A binder for gp37, a bacteriophage protein from Eubacteriales, faces a chemically mixed site. Nonpolar side chains on helices lie beside charged groups and a loop with exposed backbone, so covering the greasy surface risks stripping water from polar atoms that then need new partners.

Target sequence: MLESINIRPYLAQYHDCIEEVTCGGESGEEARICDYAWILNTMMQCVEYNVSFHFKQTGAKFKRGNRIYQIDRKDQLTQAMKAGIDFRAVEK

Starting design, a 91-residue minibinder: SLSFEEAASRFLRVAGIMEERLAEGIVDVDVENRQRQALKNYLAYMLIAIRAAKARGEDVSDLRRRFRELFDRAMEIMTRVHAAEMEAAEQ

Structure prediction before any mutation:
């Protein structure tokens, strides 16, 4: 199980030159679990600095609460889109 | 760009609607997608306003506290809405 990554120090220093942060889960047989809560937390860090965020694909194992979903490769992009996590930076 | 107060007011309206829909069991993914985007946009506007106020030399401690409360509320709403959307898809 992956832990949350704190990217706030990076965003604080570089947000003016960052166009977008992209995240995605791993798609192979050895895929680590991609946790919805973890992706949501990362996106909200981007919101704090008005940086665009794109959740590209869930990966093969997508965790929601205590439940882990096995996502076929053909569905990983669509399921990420349906999670509704993306953020587009607002105009200053 | 929005003032802090206007962004907070719009945030509260959208958040309240989303919470009411959750309590009533209403789910429409396209609607929730637009509502999630609105919440995120209003939070971003609040932060821009806080940074502008701080740059003017103002004390922003109350604005930061208020922002954090709304930020945490948005996290909870988004978590609950996604859970409801997943449950509805199973039916």
């Amino acid at each position: 199980m992956l832990e949350s990554i704190n990217i706030r120090p990076y965003l604080a220093q570089y947000h003016d030159c960052i166009e977008e942060v992209t995240c995605g889960g791993e798609s192979g047989e050895e895929a680590r679990i991609c946790d919805y809560a973890w992706i949501l937390n990362t996106m909200m860090q981007c919101v704090e600095y008005n940086v665009s965020f794109h959740f590209k694909q869930t990966g093969a194992k997508f965790k929601r609460g205590n439940r882990i979903y096995q996502i076929d490769r053909k569905d990983q992009l669509t399921q990420a889109m349906k999670a509704g996590i993306d953020f587009r930076a607002v105009e200053k | 760009s929005l003032s802090f107060e206007e962004a907070a007011s719009r945030f509260l309206r959208v958040a309240g609607i989303m919470e009411e829909r959750l309590a009533e069991g209403i789910v429409d993914v396209d609607v929730e997608n637009r509502q999630r985007q609105a919440l995120k946009n209003y939070l971003a506007y609040m932060l821009i306003a806080i940074r502008a106020a701080k740059a003017r030399g103002e004390d922003v401690s109350d604005l930061r506290r208020r922002f954090r409360e709304l930020f945490d509320r948005a996290m909870e709403i988004m978590t609950r809405v996604h859970a409801a959307e997943m449950e509805a898809a199973e039916q």

Structures and outcomes were all computed, with each effect taken from a comparison of predicted interfaces rather than from measurement. Every mutation was made in the binder and judged against the baseline, the best design up to that point.

## Trial 1: E90->A

Binder E90, on helix 3, formed a salt bridge with target R67. The calculation was indifferent to E90->A, and the starting design remained the baseline. Alanine made no lasting contact, which suggested that the bridge contributed little.

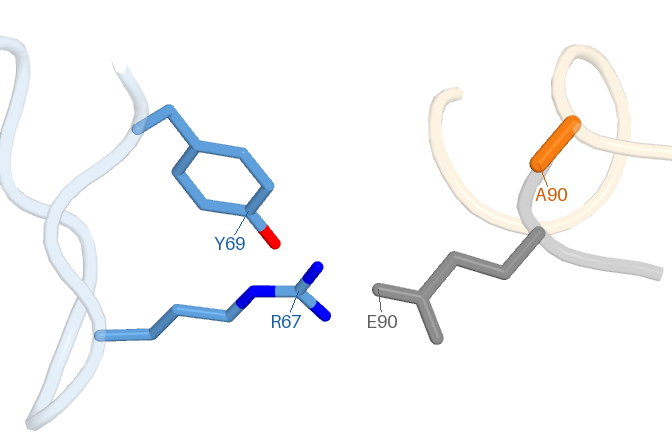
E90->A near target R67 and Y69, with the old side chain gray, the new one orange and target residues blue. Here and below, any dashes link polar atoms that lie close in one sampled model; the discussion ignores those that don't recur across predictions.

## Trial 2: R64->E

R64->E reversed a charge on binder helix 3, at a residue with no steady target contact. Predicted stability hardly moved. The glutamate found no partner either, probably lying too far from the target for its charge to matter.

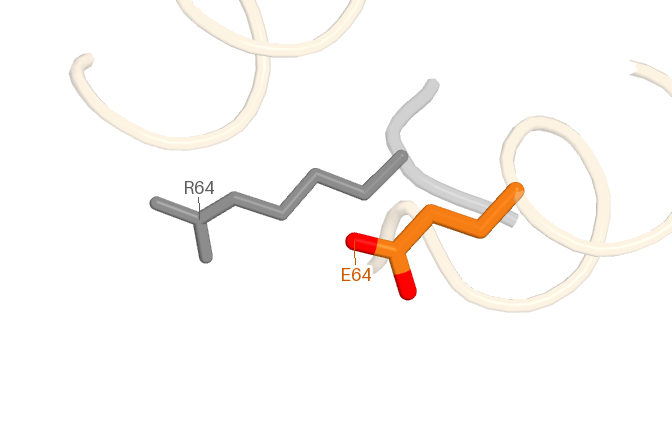
Binder R64->E, with no target residue near enough to draw.

## Trial 3: A83->V

Binder A83, on helix 3, only grazed target R64. A83->V was neither favored nor disfavored. Valine grazed the same arginine, so its extra carbons apparently bought no useful packing.

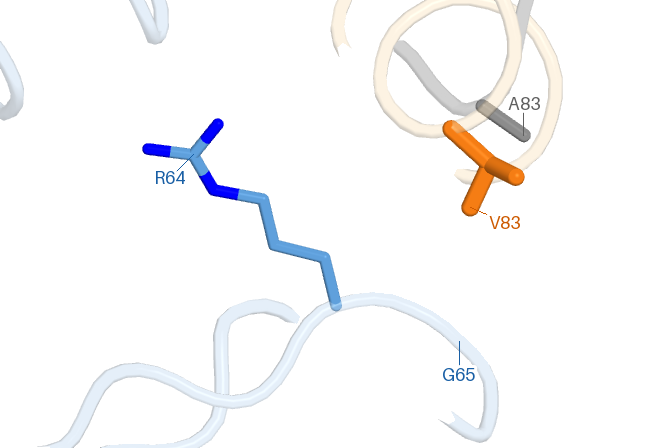
A83->V beside target R64 and G65.

## Trial 4: E90->R

E90->R put a positive charge in place of the binder's salt-bridge partner for target R67. The calculation registered no real difference, although like charges now sat close together. Together with the alanine result, this suggested a peripheral position where water softened charge effects.

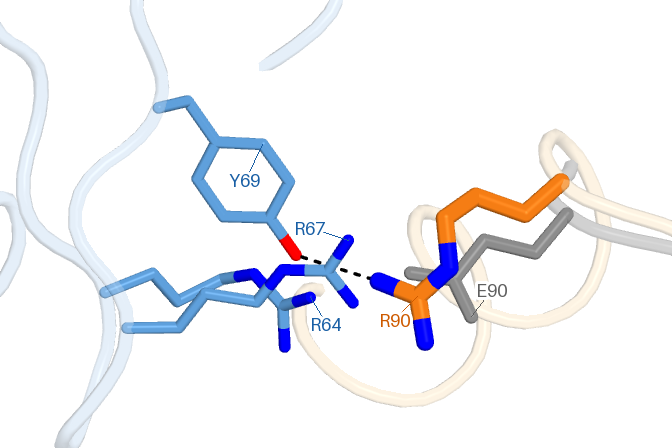
E90->R with target R64, R67 and Y69.

## Trial 5: Y45->Q

Y45->Q removed a ring on binder helix 2 that packed against target V90. The complex was predicted to be about as stable as before. Glutamine hardly reached V90, while binder K40 gained a hydrogen bond to the backbone of target G84. The ring seemed dispensable in this design.

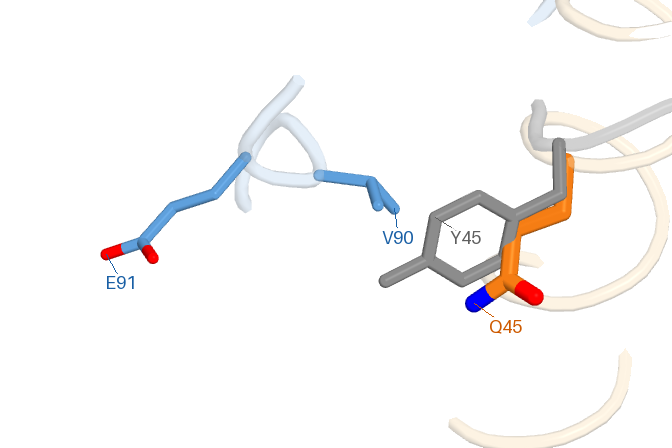
Y45->Q next to target V90 and E91.

## Trial 6: R36->M

Binder R36, on helix 2, hydrogen-bonded to the backbone of target G84. R36->M had no appreciable predicted effect. Methionine cannot donate that bond and made no stable contact, so the bond was probably a minor one.

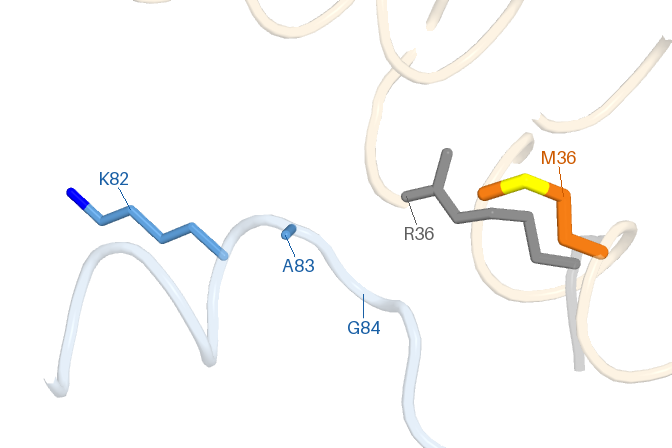
R36->M near target K82, A83 and G84.

## Trial 7: R68->K

R68->K kept the charge of a binder helix 3 residue that paired with target E48 but also lay near target R8. The calculation treated it as neutral. Lysine engaged neither residue, so losing an attraction and a repulsion together may have evened out.

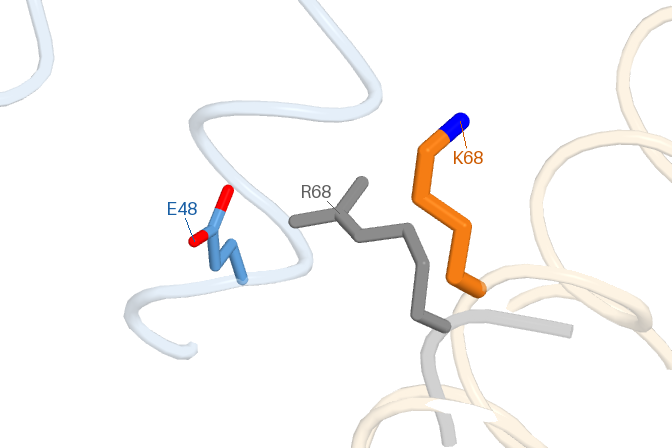
R68->K near target E48.

## Trial 8: L47->F

Binder L47, on helix 2, rested against target E48. L47->F was strongly favored by the calculation and became the baseline.

Phenylalanine packed against both E48 and Y49 of the target, and its neighbors rearranged. Binder I48 reached target N50, binder R51 traded its hydrogen bond to the target E48 backbone for one to target H15, and binder F67 replaced F71 against target E48. The gain could have come from this reseating as much as from the ring.

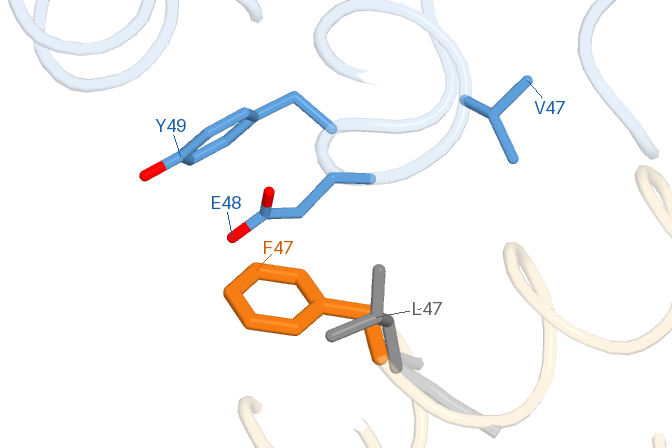
L47->F against target V47, E48 and Y49.

## Trial 9: Y45->Q

Y45->Q was now made alongside F47, with the binder's tyrosine still lying on target V90. It was predicted to destabilize the complex and was not kept. Glutamine again only brushed V90. The contrast with trial 5 suggested that the ring's value depended on the surrounding interface.

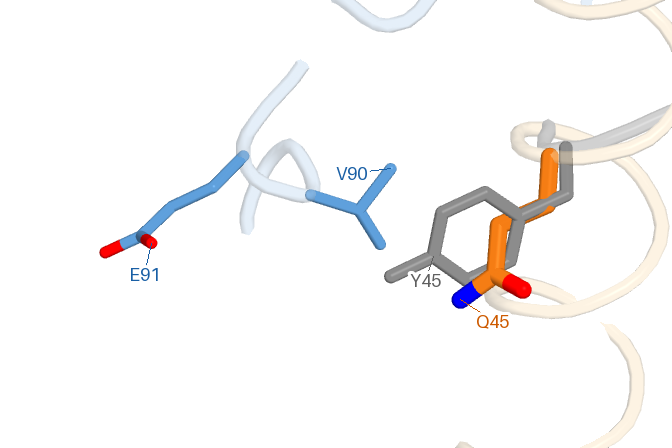
Y45->Q in the F47 design, beside target V90 and E91.

## Trial 10: F71->L

Binder F71, on helix 3, packed against target M44. The calculation favored F71->L, which joined F47 in the baseline. Leucine lay against target E48 instead. Binder L43 gained contact with target V47 and binder F47 with target H15, while binder I48 moved from target N50 to K92. The smaller side chain may have let the helices settle more comfortably.

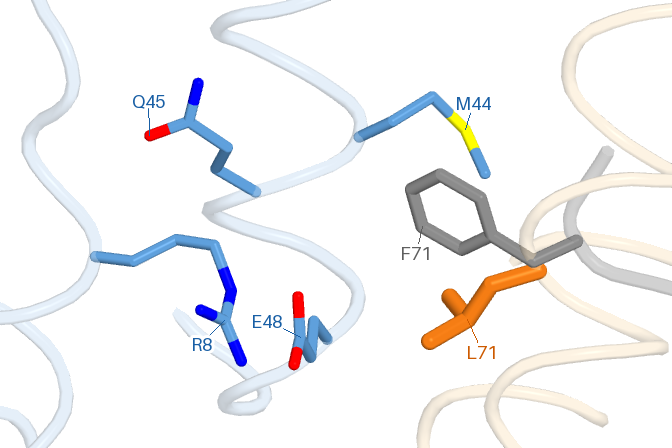
F71->L among target R8, M44, Q45 and E48.

## Trial 11: A44->F

Binder A44, on helix 2, nestled against target N50, F87 and V90. A44->F was heavily disfavored and was dropped. The model could not place the variant reliably, so no new contacts could be read. Most likely, a space suited to a methyl group could not hold a ring.

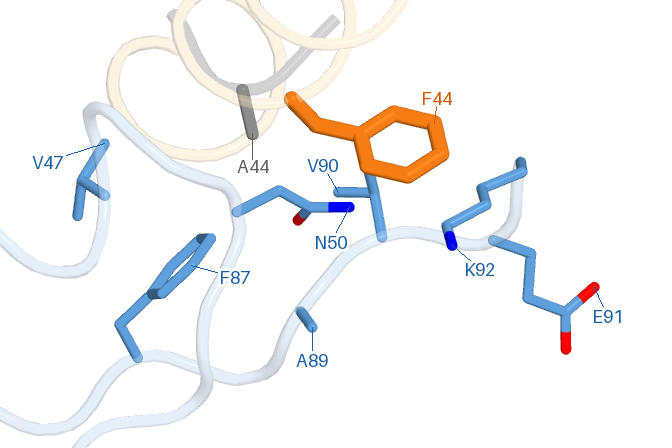
A44->F laid onto the earlier design's pose, among target V47, N50, F87, V90 and K92.

## Trial 12: F47->G

F47->G removed a binder side chain that by now touched target H15, E48, Y49 and N50. The mutation was predicted to stabilize the complex, and the design carrying G47 and L71 became the baseline.

Glycine scarcely touched target E48. Elsewhere, binder R36 packed against target G84, binder K40 hydrogen-bonded to the G84 backbone, and binder L43 shifted from target V47 to M44, while some other contacts were lost. The ring was evidently not essential. Both replacements of the original leucine may have worked by altering how helix 2 sat, but the contacts did not settle this.

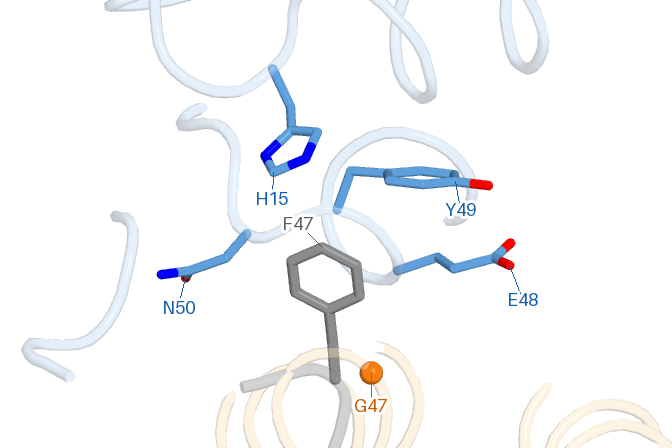
F47->G facing target H15, E48, Y49 and N50.

## Trial 13: R51->T

Binder R51, on helix 2, hydrogen-bonded to the backbone of target E48 and leaned on target Y49. R51->T left the prediction essentially unchanged, and the baseline stood. The shorter threonine held neither contact, implying that this edge of the site offered little.

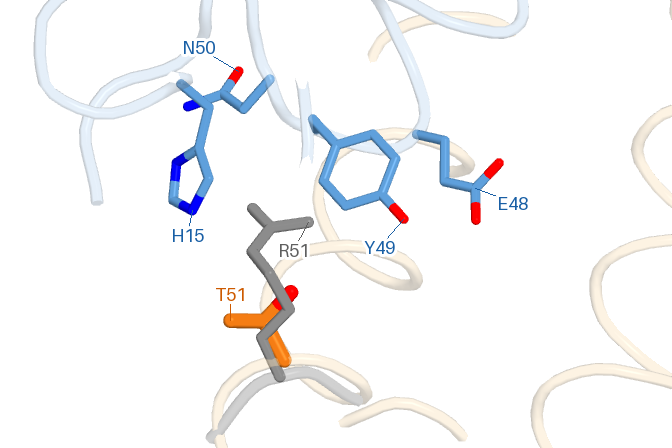
R51->T near target H15, E48, Y49 and N50.

## Trial 14: T79->Y

T79->Y enlarged a binder helix 3 residue that packed against target Y36. The calculation disfavored it, so it was set aside. Tyrosine kept that contact, added packing on target R64 and hydrogen-bonded to the backbone of target G65. These additions did not explain the loss, though accommodating the bulky ring may have carried a cost.

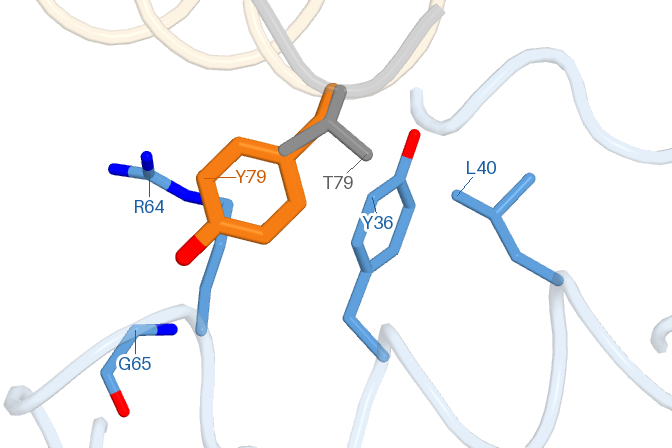
T79->Y with target Y36, L40, R64 and G65.

## Trial 15: Y45->M

Y45->M exchanged the binder ring lying on target V90 for a flexible nonpolar chain. No clear shift in stability was predicted. Methionine made only glancing contact with V90, much as glutamine had, again suggesting that this packing mattered only in some designs.

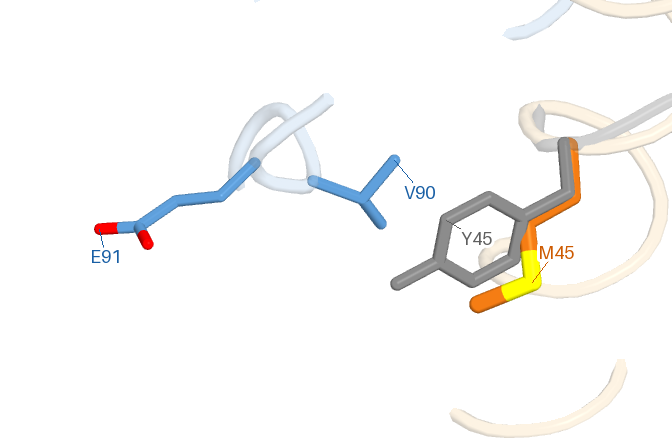
Y45->M beside target V90 and E91.

## Trial 16: M78->I

Binder M78, on helix 3, packed against target L40 and M43, and its backbone hydrogen-bonded to target Y36. Destabilization was predicted for M78->I, and methionine stayed. Isoleucine barely met Y36 and L40, and binder K40 lost its bond to the target I85 backbone. A shorter, beta-branched chain probably could not reach into this nonpolar patch.

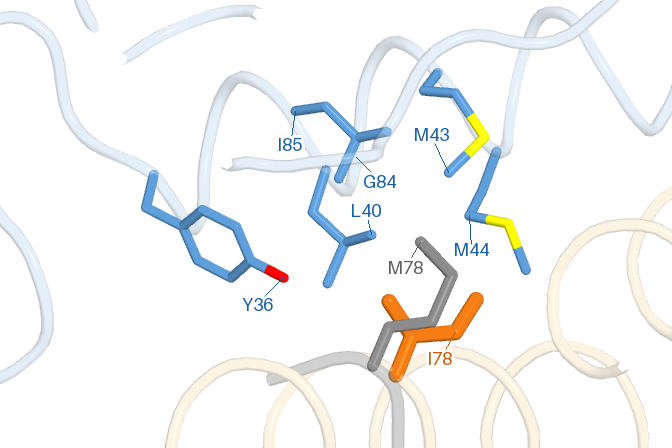
M78->I among target Y36, L40, M43, M44, G84 and I85.

## Trial 17: M75->Q

Binder M75, on helix 3, covered target L40, N41 and M44. M75->Q came out about level with the baseline and was not adopted. Glutamine still packed against L40 and M44, so a similar length and shape seemed enough, even with a polar tip.

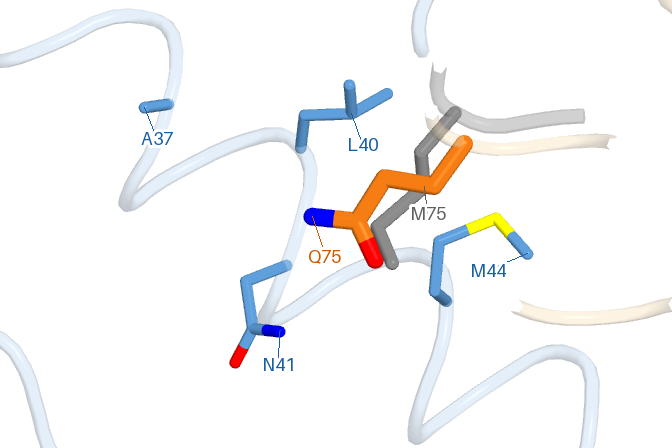
M75->Q against target A37, L40, N41 and M44.

## Trial 18: E85->K

E85->K reversed the charge of a binder helix 3 residue that lightly touched target K82. It was disfavored by the calculation and discarded. Lysine was just as marginal a contact. Binder K40 lost its hydrogen bond to the target I85 backbone, while binder R36 gained one to that of G84. Repulsion from target K82 was a plausible cause, since charges act beyond touching distance.

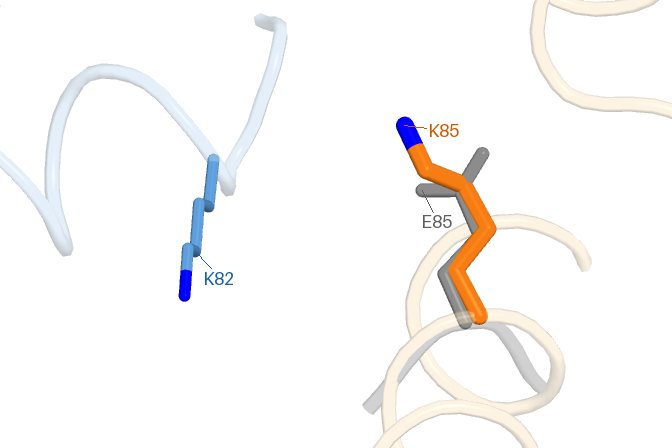
E85->K near target K82.

## Trial 19: T79->D

T79->D placed a small acid where the binder's threonine rested on target Y36. The calculation showed no preference, and threonine was retained. Aspartate kept the Y36 contact and added a salt bridge and a backbone hydrogen bond to target R64. The cost of removing water from the charges may have offset these gains.

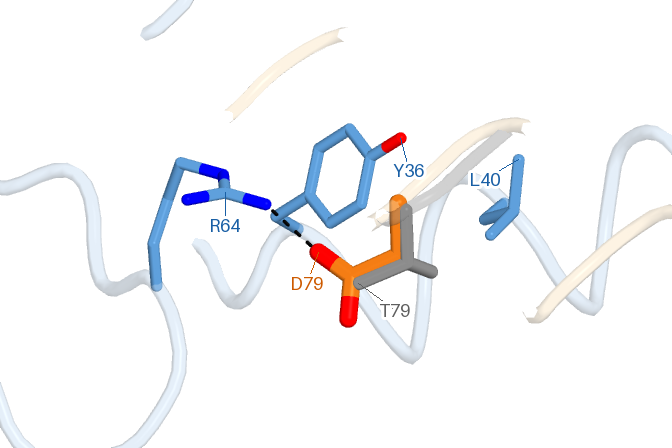
T79->D with target Y36, L40 and R64.

## The final design

The best design came from trial 12 and differed from the start by L47->G and F71->L. It was strongly favored over the starting design, and its interface was predicted with confidence.

Final sequence: SLSFEEAASRFLRVAGIMEERLAEGIVDVDVENRQRQALKNYLAYMGIAIRAAKARGEDVSDLRRRFRELLDRAMEIMTRVHAAEMEAAEQ

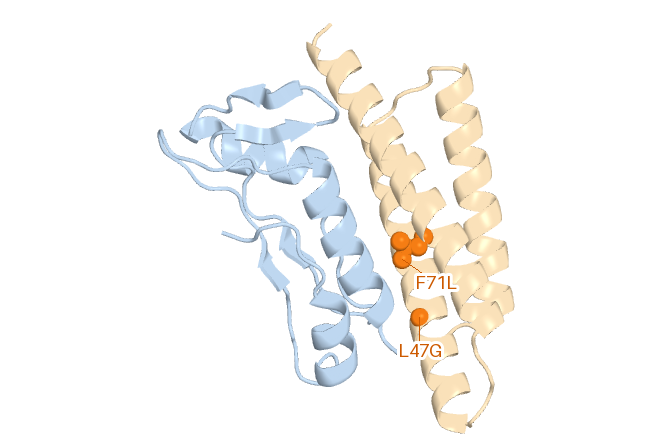
The final complex, with the target pale blue, the binder pale orange and the positions that differ from the start as orange spheres.

## What this target wants from a binder

The predictions favored two helices fitted closely to the target's nonpolar surface. On binder helix 2, K40 lay across target M43, V47 and F87 and hydrogen-bonded to the backbone of target G84, I85 and D86. That role suits a long chain with a donor at its tip, although K40 was never mutated. Binder position 44 appeared to need a small residue against target F87 and V90, and tyrosine was the safest choice at 45. At binder position 47, phenylalanine beat leucine, and glycine later beat phenylalanine.

On binder helix 3, the predictions favored leucine over phenylalanine at 71 and methionine over isoleucine at 78, facing target L40 and M43. Position 75 accepted either methionine or glutamine, and 79 accepted a small polar residue. The untested binder H82 packed against target Y36, R64 and A83.

The calculations argued against bulky rings at binder positions 44 and 79, beta-branching at 78, and a positive charge at 85 near target K82. Polar contacts at binder positions 36, 51, 68 and 90 could each be lost at little predicted cost, so shape appeared to count for more than additional salt bridges.